User: The target is a DUF559 domain-containing protein from Asticcacaulis, possibly just one domain of it, and the binder is a 90-residue minibinder.

Target: MRPQIKLPLARKLRREMTPPEVMIWSRLKGAPNSELRFRRQHPVGPYVLDFYCAKARLAIEIDGQIHGLAVVAHKDEQRDTWLRSQGIDVIRINAADVMADADAVAGIIWDSASARLQR

Starting binder: QEIPSEEEAIDYIYKVFKEFTSDFLIPFEDRNEFKEESDDYMDLIIYLMKLVAKGDREKLREVWESLSEEERRFIENFIKQWEEYKKAAQ

Structure prediction before any mutation:
């Protein structure tokens, strides 16, 4: 059984979204169709994904850590391996890139999600 | 005597969110996802951004005046973080 204990934590994380995450979410929230719909702070197994498109099986992670904590960095490989085992691809985006041009970042996200929906 | 007014707070919020929003493609015909029972402050931020994009300062004032201290504090912290991210991106 997959644990469902993560749902309360996901709601707390939604309350603490950072400015680059809000900038991206504001562009993703109005998806033009249901196949490209992203959810924010989506729990999956032991992890919580910043943004997730179920139809594309695509997760978007905004890396906003200015301090560059080593613990966060080395956990990414284990997390990616697990997510890949579930058929989920992850795109990591630097918060600085979002702050510089959120529209360009959103375009990359849309292109990636659309490409995954193709047969 | 020199207590910041609500009007000064509203002007500052409007100015900051105007810098946030440029070509904000949020469909107005979608359901308003900010519900009275929702405690999702990110939808509150996006709703405020929609109001600023429309230029609806009167509605922004009404919403700000109706917010709890917790909600106001969240918005103020969000703006503070935005300023920090903006400085780091230089």
């Amino acid at each position: 059984m997959r644990p469902q204990i993560k749902l309360p934590l996901a709601r707390k994380l939604r309350r603490e979204m950072t400015p680059p995450e809000v900038m991206i979410w504001s562009r993703l929230k109005g998806a033009p169709n249901s196949e490209l719909r992203f959810r924010r702070q989506h729990p999956v197994g032991p992890y919580v994904l910043d943004f997730y498109c179920a139809k594309a099986r695509l997760a978007i992670e905004i890396d906003g850590q200015i301090h560059g904590l080593a613990v966060v960095a080395h956990k990414d490989e284990q997390r990616d391996t697990w997510l890949r085992s579930q058929g989920i691809d992850v795109i990591r985006i630097n918060a600085a890139d979002v702050m510089a041009d959120a529209d360009a970042v959103a375009g990359i996200i849309w292109d990636s999600a659309s490409a995954r929906l193709q047969r | 005597q020199e207590i910041p007014s609500e009007e000064e707070a509203i002007d500052y919020i409007y100015k900051v969110f105007k810098e946030f929003t440029s070509d904000f493609l949020i469909p107005f015909e979608d359901r308003n996802e900010f519900k009275e029972e929702s405690d999702d402050y990110m939808d509150l931020i996006i709703y405020l951004m929609k109001l600023v994009a429309k230029g609806d300062r009167e509605k922004l004032r009404e919403v700000w005046e109706s917010l709890s201290e917790e909600e106001r504090r969240f918005i103020e912290n969000f703006i503070k973080q935005w300023e920090e991210y903006k400085k780091a991106a230089q």

Where does the binder sit?

Model: On a largely helical surface. The target offers a nonpolar patch around P19, V22, M23 and M99, bordered by positively charged R15, K29 and R40. Binder helices 3 and 5 cover much of the patch, while binder D39, D40 and D43 pair with the charges. All structures and effects on binding here are computed predictions, not measurements.

User: Is the first trial, D40K/D43L/Y85F, likely to harm binding?

Model: Yes, it is predicted to be harmful. Binder D40 and D43 give up the acids that pair with target R40, and Y85 loses the hydroxyl suited to its hydrogen bond with the target's G64 backbone. The variant cannot be placed reliably, so the cause stays uncertain.

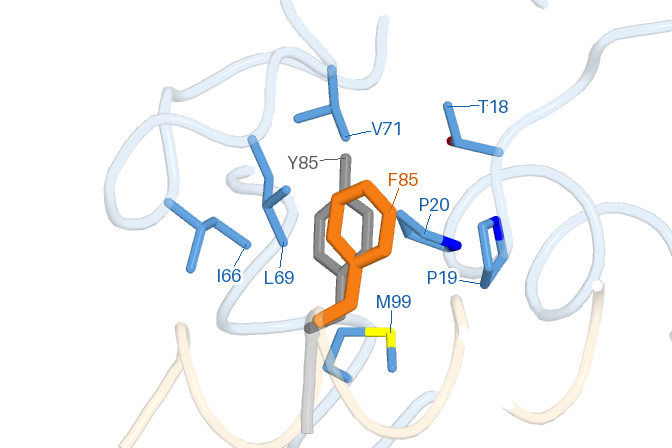
Y85F beside target P19, P20 and M99, with the old side chain gray, the new one orange and target residues blue. Dashes in these pictures mark polar contacts in a single prediction; the text goes by what most predictions agree on, which may be fewer bonds.

User: Is Y41L/Y85I/A89R a weaker or stronger partner?

Model: Neither, by prediction. Binder position 41 moves from target R15 to L13 and M17. On helix 5, I85 touches target P19 and I66, a smaller footprint than tyrosine's, and R89 only grazes target M99. A new hydrogen bond from binder D43 to target W25 may compensate.

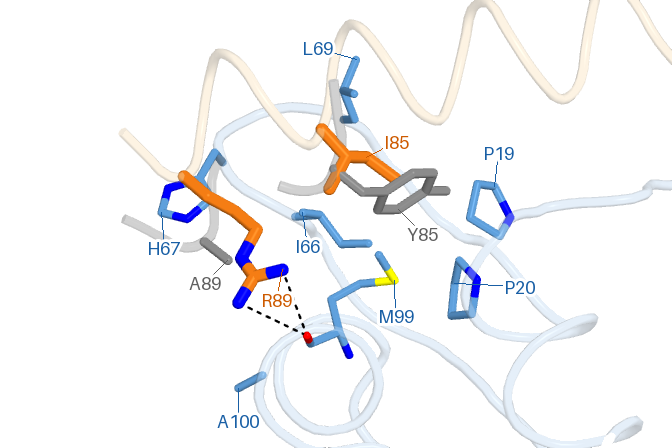
Y85I and A89R near target P19, I66 and M99.

User: In what direction, if any, would D30E/D40E move binding?

Model: Predicted binding stays put. Both binder loop residues lengthen but keep their charge. E30 now reaches target K29, while E40 leaves target R14 and preserves the salt bridge to R40.

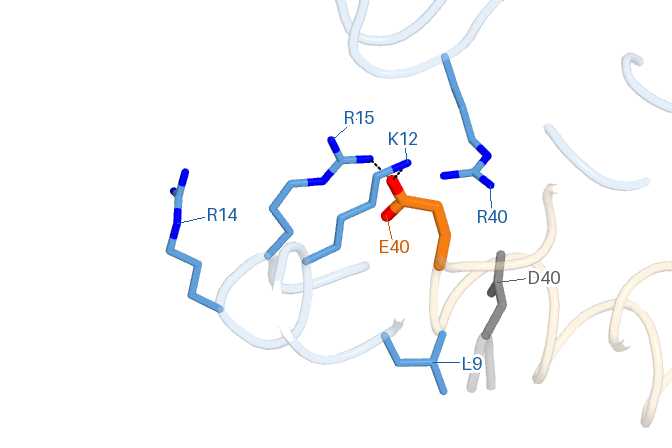
D40E near target R14 and R40.

User: Rate S22D/F24Y/Y85D as a change to binding.

Model: Harmful, the predictions suggest. Beforehand, binder S22 has no steady contact, F24 touches target S26, and Y85 lies against target P19, P20 and M99. A charge in that nonpolar patch could be costly, but there is no dependable pose to confirm it.

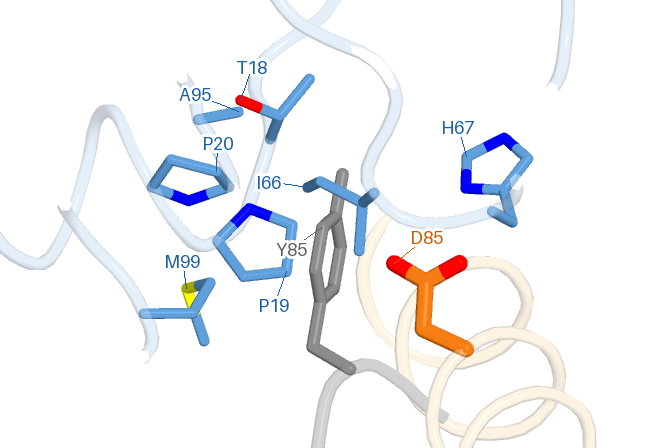
Y85D among target P19, P20, A95 and M99.

User: Does I26V/I46V/F74M make the binder less sticky?

Model: No, it is modelled as about equally sticky. Binder position 26 loses a marginal contact, 46 withdraws from target W25 and S26, and 74 now only brushes R15 and E16 on the target. The shifted pose brings binder F24 onto target R27, perhaps offsetting this.

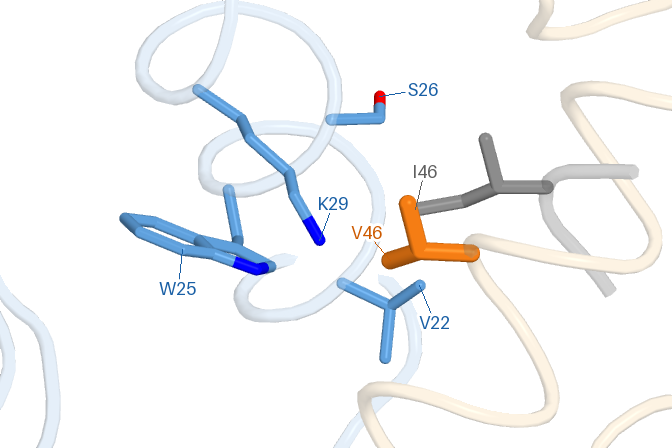
I46V near target V22, W25 and S26.

User: Is S22M/Q81I likely to hurt binding?

Model: No, it is expected to be neutral. Binder M22 has no lasting contact, and I81 on helix 5 rests on target P19 as glutamine does. Binder M49 gains target V22 without evident benefit.

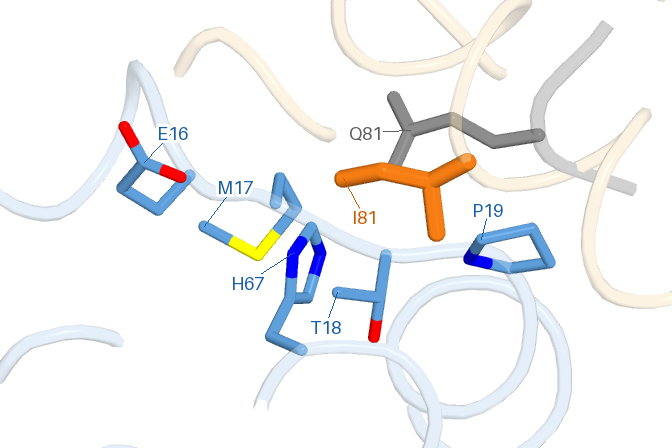
Q81I beside target T18 and P19.

User: Does F74L/Y85F make a weaker or stronger partner?

Model: Apparently neither, as computed. On helix 5, the binder loses the ring that meets target R15 and the hydroxyl of Y85. The variant's placement is uncertain, so contacts cannot explain the tolerance.

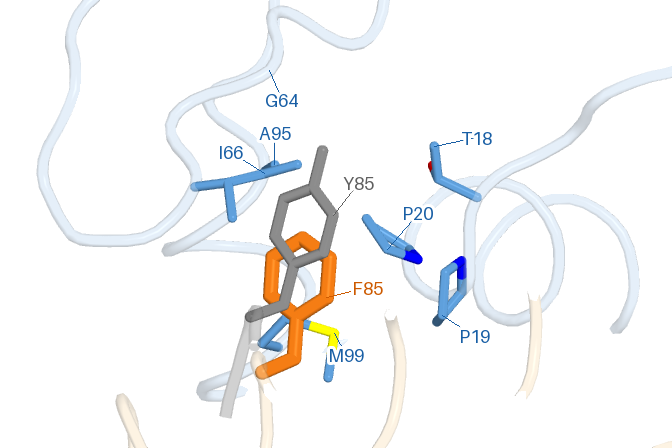
Y85F near target P19, G64 and M99.

User: Which way would S22M/W82P move binding?

Model: Downward, by prediction. Binder W82 covers target P19 and M99; proline removes that broad ring and may distort helix 5. Since S22M also appears in a neutral trial, proline is the likelier cause, though no reliable pose emerges.

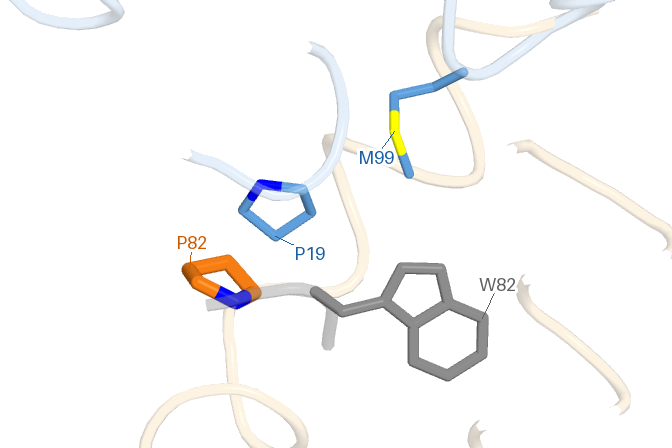
W82P near target P19 and M99, with the variant laid onto the earlier design's pose.

User: How would you rate Y41F/M42A/R72K?

Model: Beneficial, by a large predicted margin, and it becomes the current lead. On helix 3, F41 keeps target R15, while A42 keeps target M17 but releases V22 and R40. Binder position 72 makes no steady contact either way. The pose shifts, adding hydrogen bonds from binder D43 to target W25 and from binder Y85 to target Q65. The small alanine may let the helix settle better, but no substitution is isolated.

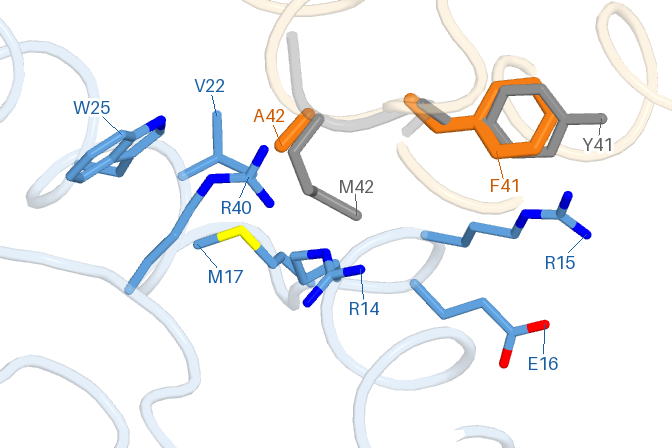
M42A and Y41F near target R15, M17, V22 and R40.

User: With Y85V/A89F, does the current lead become less sticky?

Model: Yes, far less sticky in the prediction. Binder Y85 spans target T18, P19, P20, A95 and M99 and hydrogen-bonds to Q65 and the I66 backbone; valine retains only M99. Binder F89 extends from target A96 to I66 and M99, while binder D43 loses its bridge to target R40. Lost packing may contribute, although isoleucine at 85 is tolerated in an earlier combination, so context probably matters.

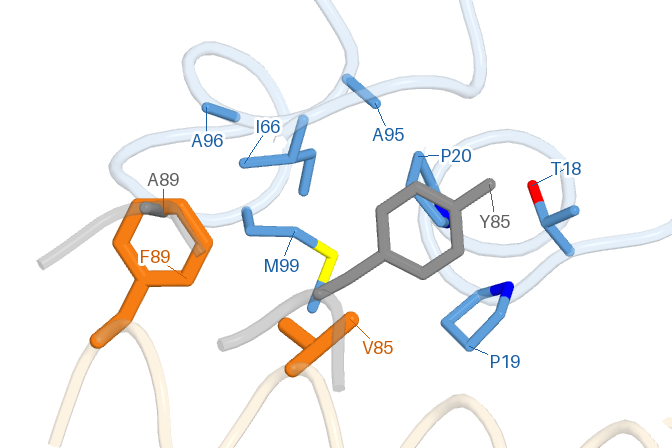
Y85V and A89F among target P19, I66, A96 and M99.

User: Is F20V/E33M likely to be harmful?

Model: No, the prediction is neutral. On helix 1, position 20 lets go of target M23 and only skims R27, suggesting that its ring is dispensable here. Binder loop position 33 has no stable contact in either form.

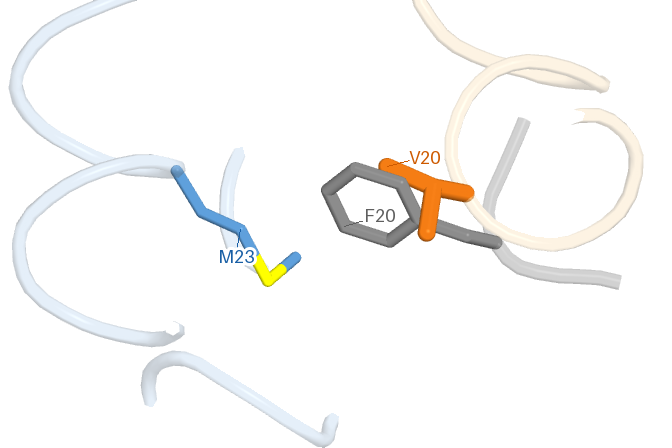
F20V beside target M23.

User: Is the P27G/W82F variant a weaker or stronger partner?

Model: Stronger, as modelled, and both substitutions carry forward. Binder F82 keeps target P19 and M99 and adds M23, so the smaller ring seems to suit this nonpolar patch. Position 27 on helix 2 has no steady contact, though glycine could help the binder rearrange. In the shifted pose, binder F20 gains target M99 and a backbone hydrogen bond to R27, and binder S22 bonds to target D103. Binder D39 leaves target R11.

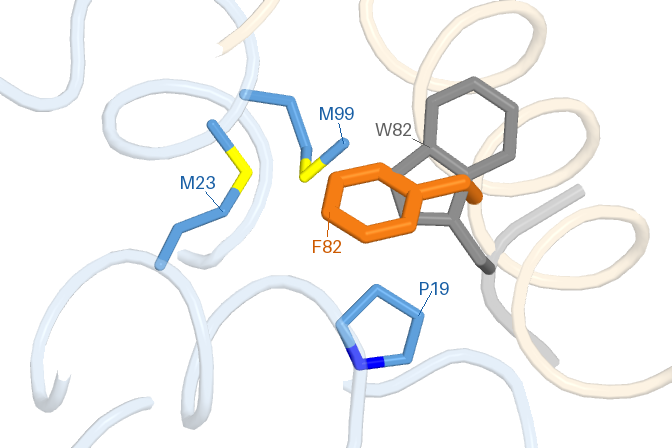
W82F near target P19, M23 and M99.

User: In what direction would F20M/A89L move binding?

Model: Upward, by prediction, making this the current lead. Binder M20 keeps target M23 and the backbone bond to R27 but releases M99. On helix 5, L89 reaches that same methionine as well as target A96, plausibly extending the nonpolar cover. Binder M49 and E70 also gain target S26 and L9, respectively. Either substitution could be responsible.

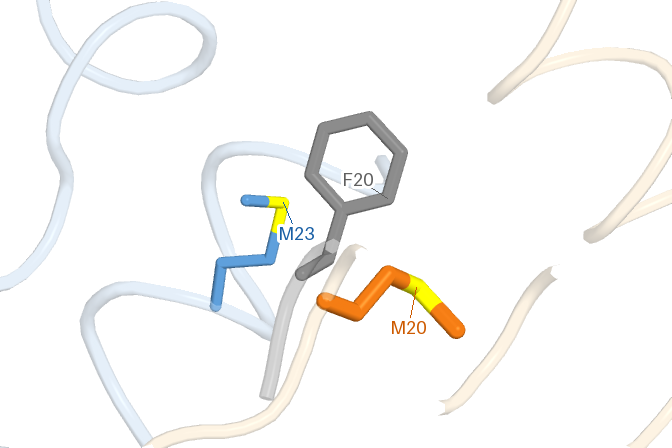
F20M beside target M23, with the old binder laid onto the new pose.

User: Rate D23A/K80R for its effect on binding.

Model: Most likely neutral, as computed. Neither position, on helices 2 and 5, holds a target contact before or after. Binder E70 slips off target L9 at no apparent cost.

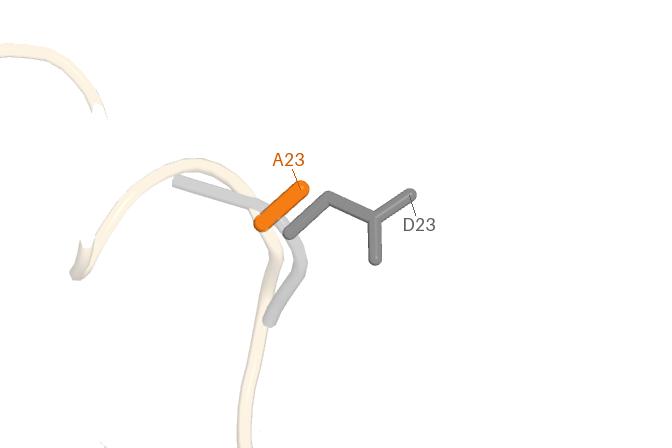
D23A, with no target residue close enough to be drawn.

User: Does T21E/I45W leave the binder less sticky?

Model: Yes, predicted binding falls sharply. Binder loop position 21 loses its backbone hydrogen bond to target R27. W45 still meets target V22, but its bulk may crowd helix 3 where isoleucine fits. Binder F82 also loses target M23, and binder D43 its bridge to target R40. The two substitutions' effects cannot be separated.

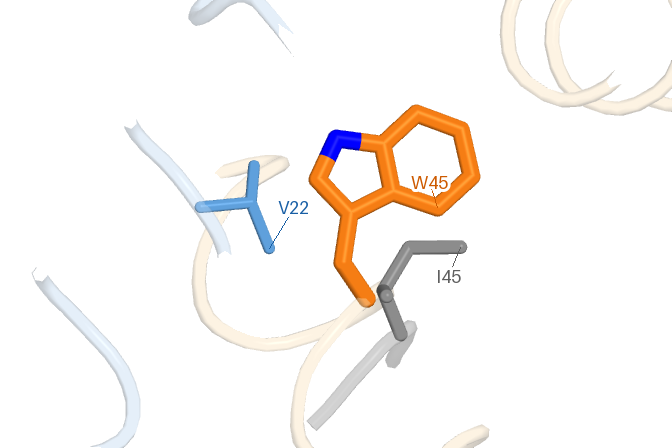
I45W beside target V22.

User: Is F24L/D40A likely to harm binding?

Model: No, it is predicted to be neutral. L24 on helix 2 sits more fully against target D103. Target R40 loses its salt bridges to binder positions 40 and 43, suggesting that they are dispensable in this pose or compensated for.

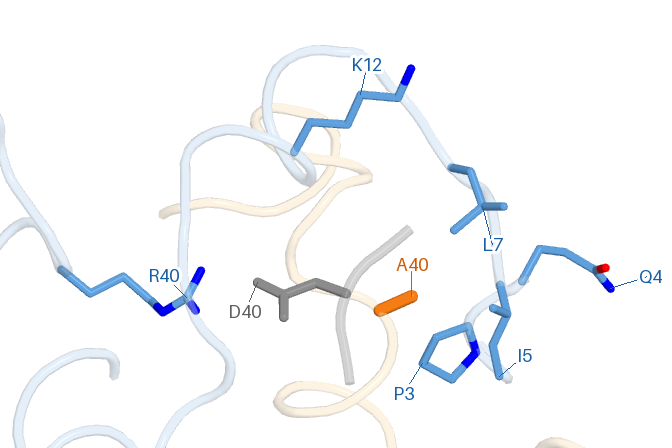
D40A near target K12 and R40.

User: Is E37F/D39Q a weaker or stronger partner?

Model: Much weaker, the prediction indicates, with no trustworthy pose. Beforehand, these binder loop acids only graze target I5, L7 and P8, which hardly explains the drop. Losing negative charge near a basic surface, or altering the loop's shape, might be responsible.

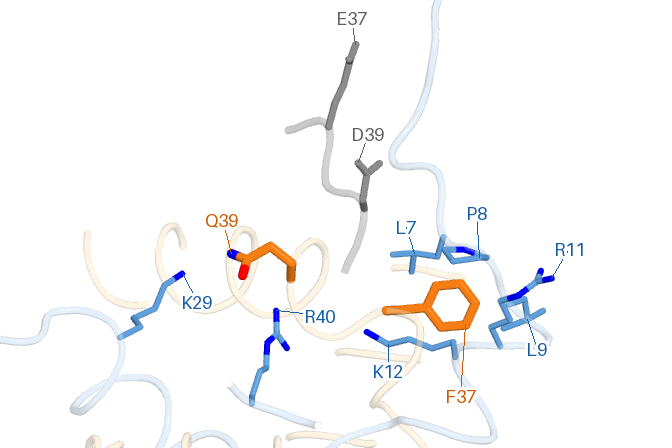
E37F and D39Q near target L7, P8, R11 and K12, with the variant laid onto the earlier design's pose.

User: Which way, if any, would F41Y/E71R move binding?

Model: It is expected to stay put. Binder position 41 loses its packing against target L7 and K12, and 71 on helix 5 loses faint contact with target I5 and L7. The pose shifts, and the contacts do not show why these losses are tolerated.

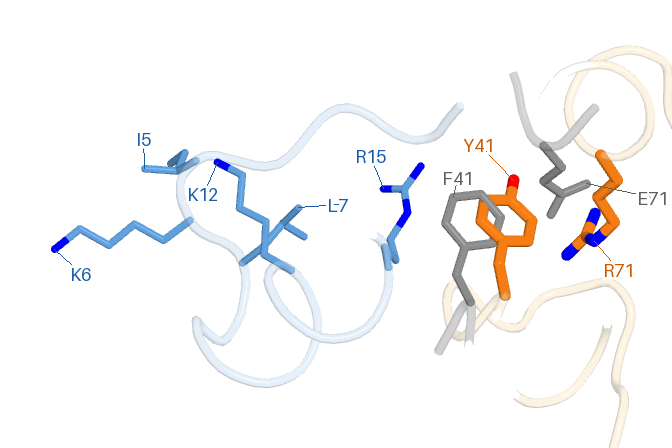
F41Y and E71R near target I5, L7 and K12.

User: Which design comes out best overall?

Model: The one carrying F20M/P27G/Y41F/M42A/R72K/W82F/A89L. It is predicted to bind far better than the start, with a confidently modelled interface.

Final binder: QEIPSEEEAIDYIYKVFKEMTSDFLIGFEDRNEFKEESDDFADLIIYLMKLVAKGDREKLREVWESLSEEEKRFIENFIKQFEEYKKALQ

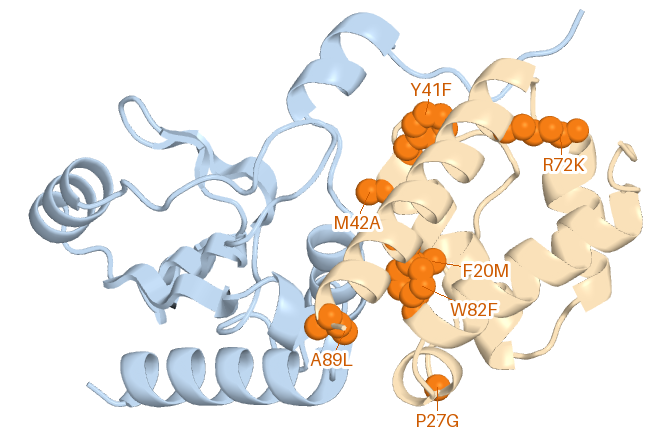
The final complex, with the target pale blue, the binder pale orange and side chains that differ from the start as orange spheres.

User: What does this target want from a binder?

Model: The predictions favor well-fitted nonpolar cover over target P19, V22, M23 and M99. Helix 5 supplies aromatic F78, F82 and Y85, followed by L89, with the tyrosine also bonding to the target's I66 backbone. Helix 3 supplies aliphatic I45 and I46, alongside F41 and a small residue at 42.

At the edges, the favored design has backbone hydrogen bonds from binder M20 and T21 to target R27, and a hydrogen bond from binder S22 to target D103. Binder acids face target K29 and R40, although the R40 bridges appear expendable in some settings.

The predictions argue against proline at binder position 82, aspartate or valine at 85, tryptophan at 45 with glutamate at 21, and removing the acid pairs at 37 and 39 or at 40 and 43. Each of these comes from a combined change, so the share due to any single residue remains an inference.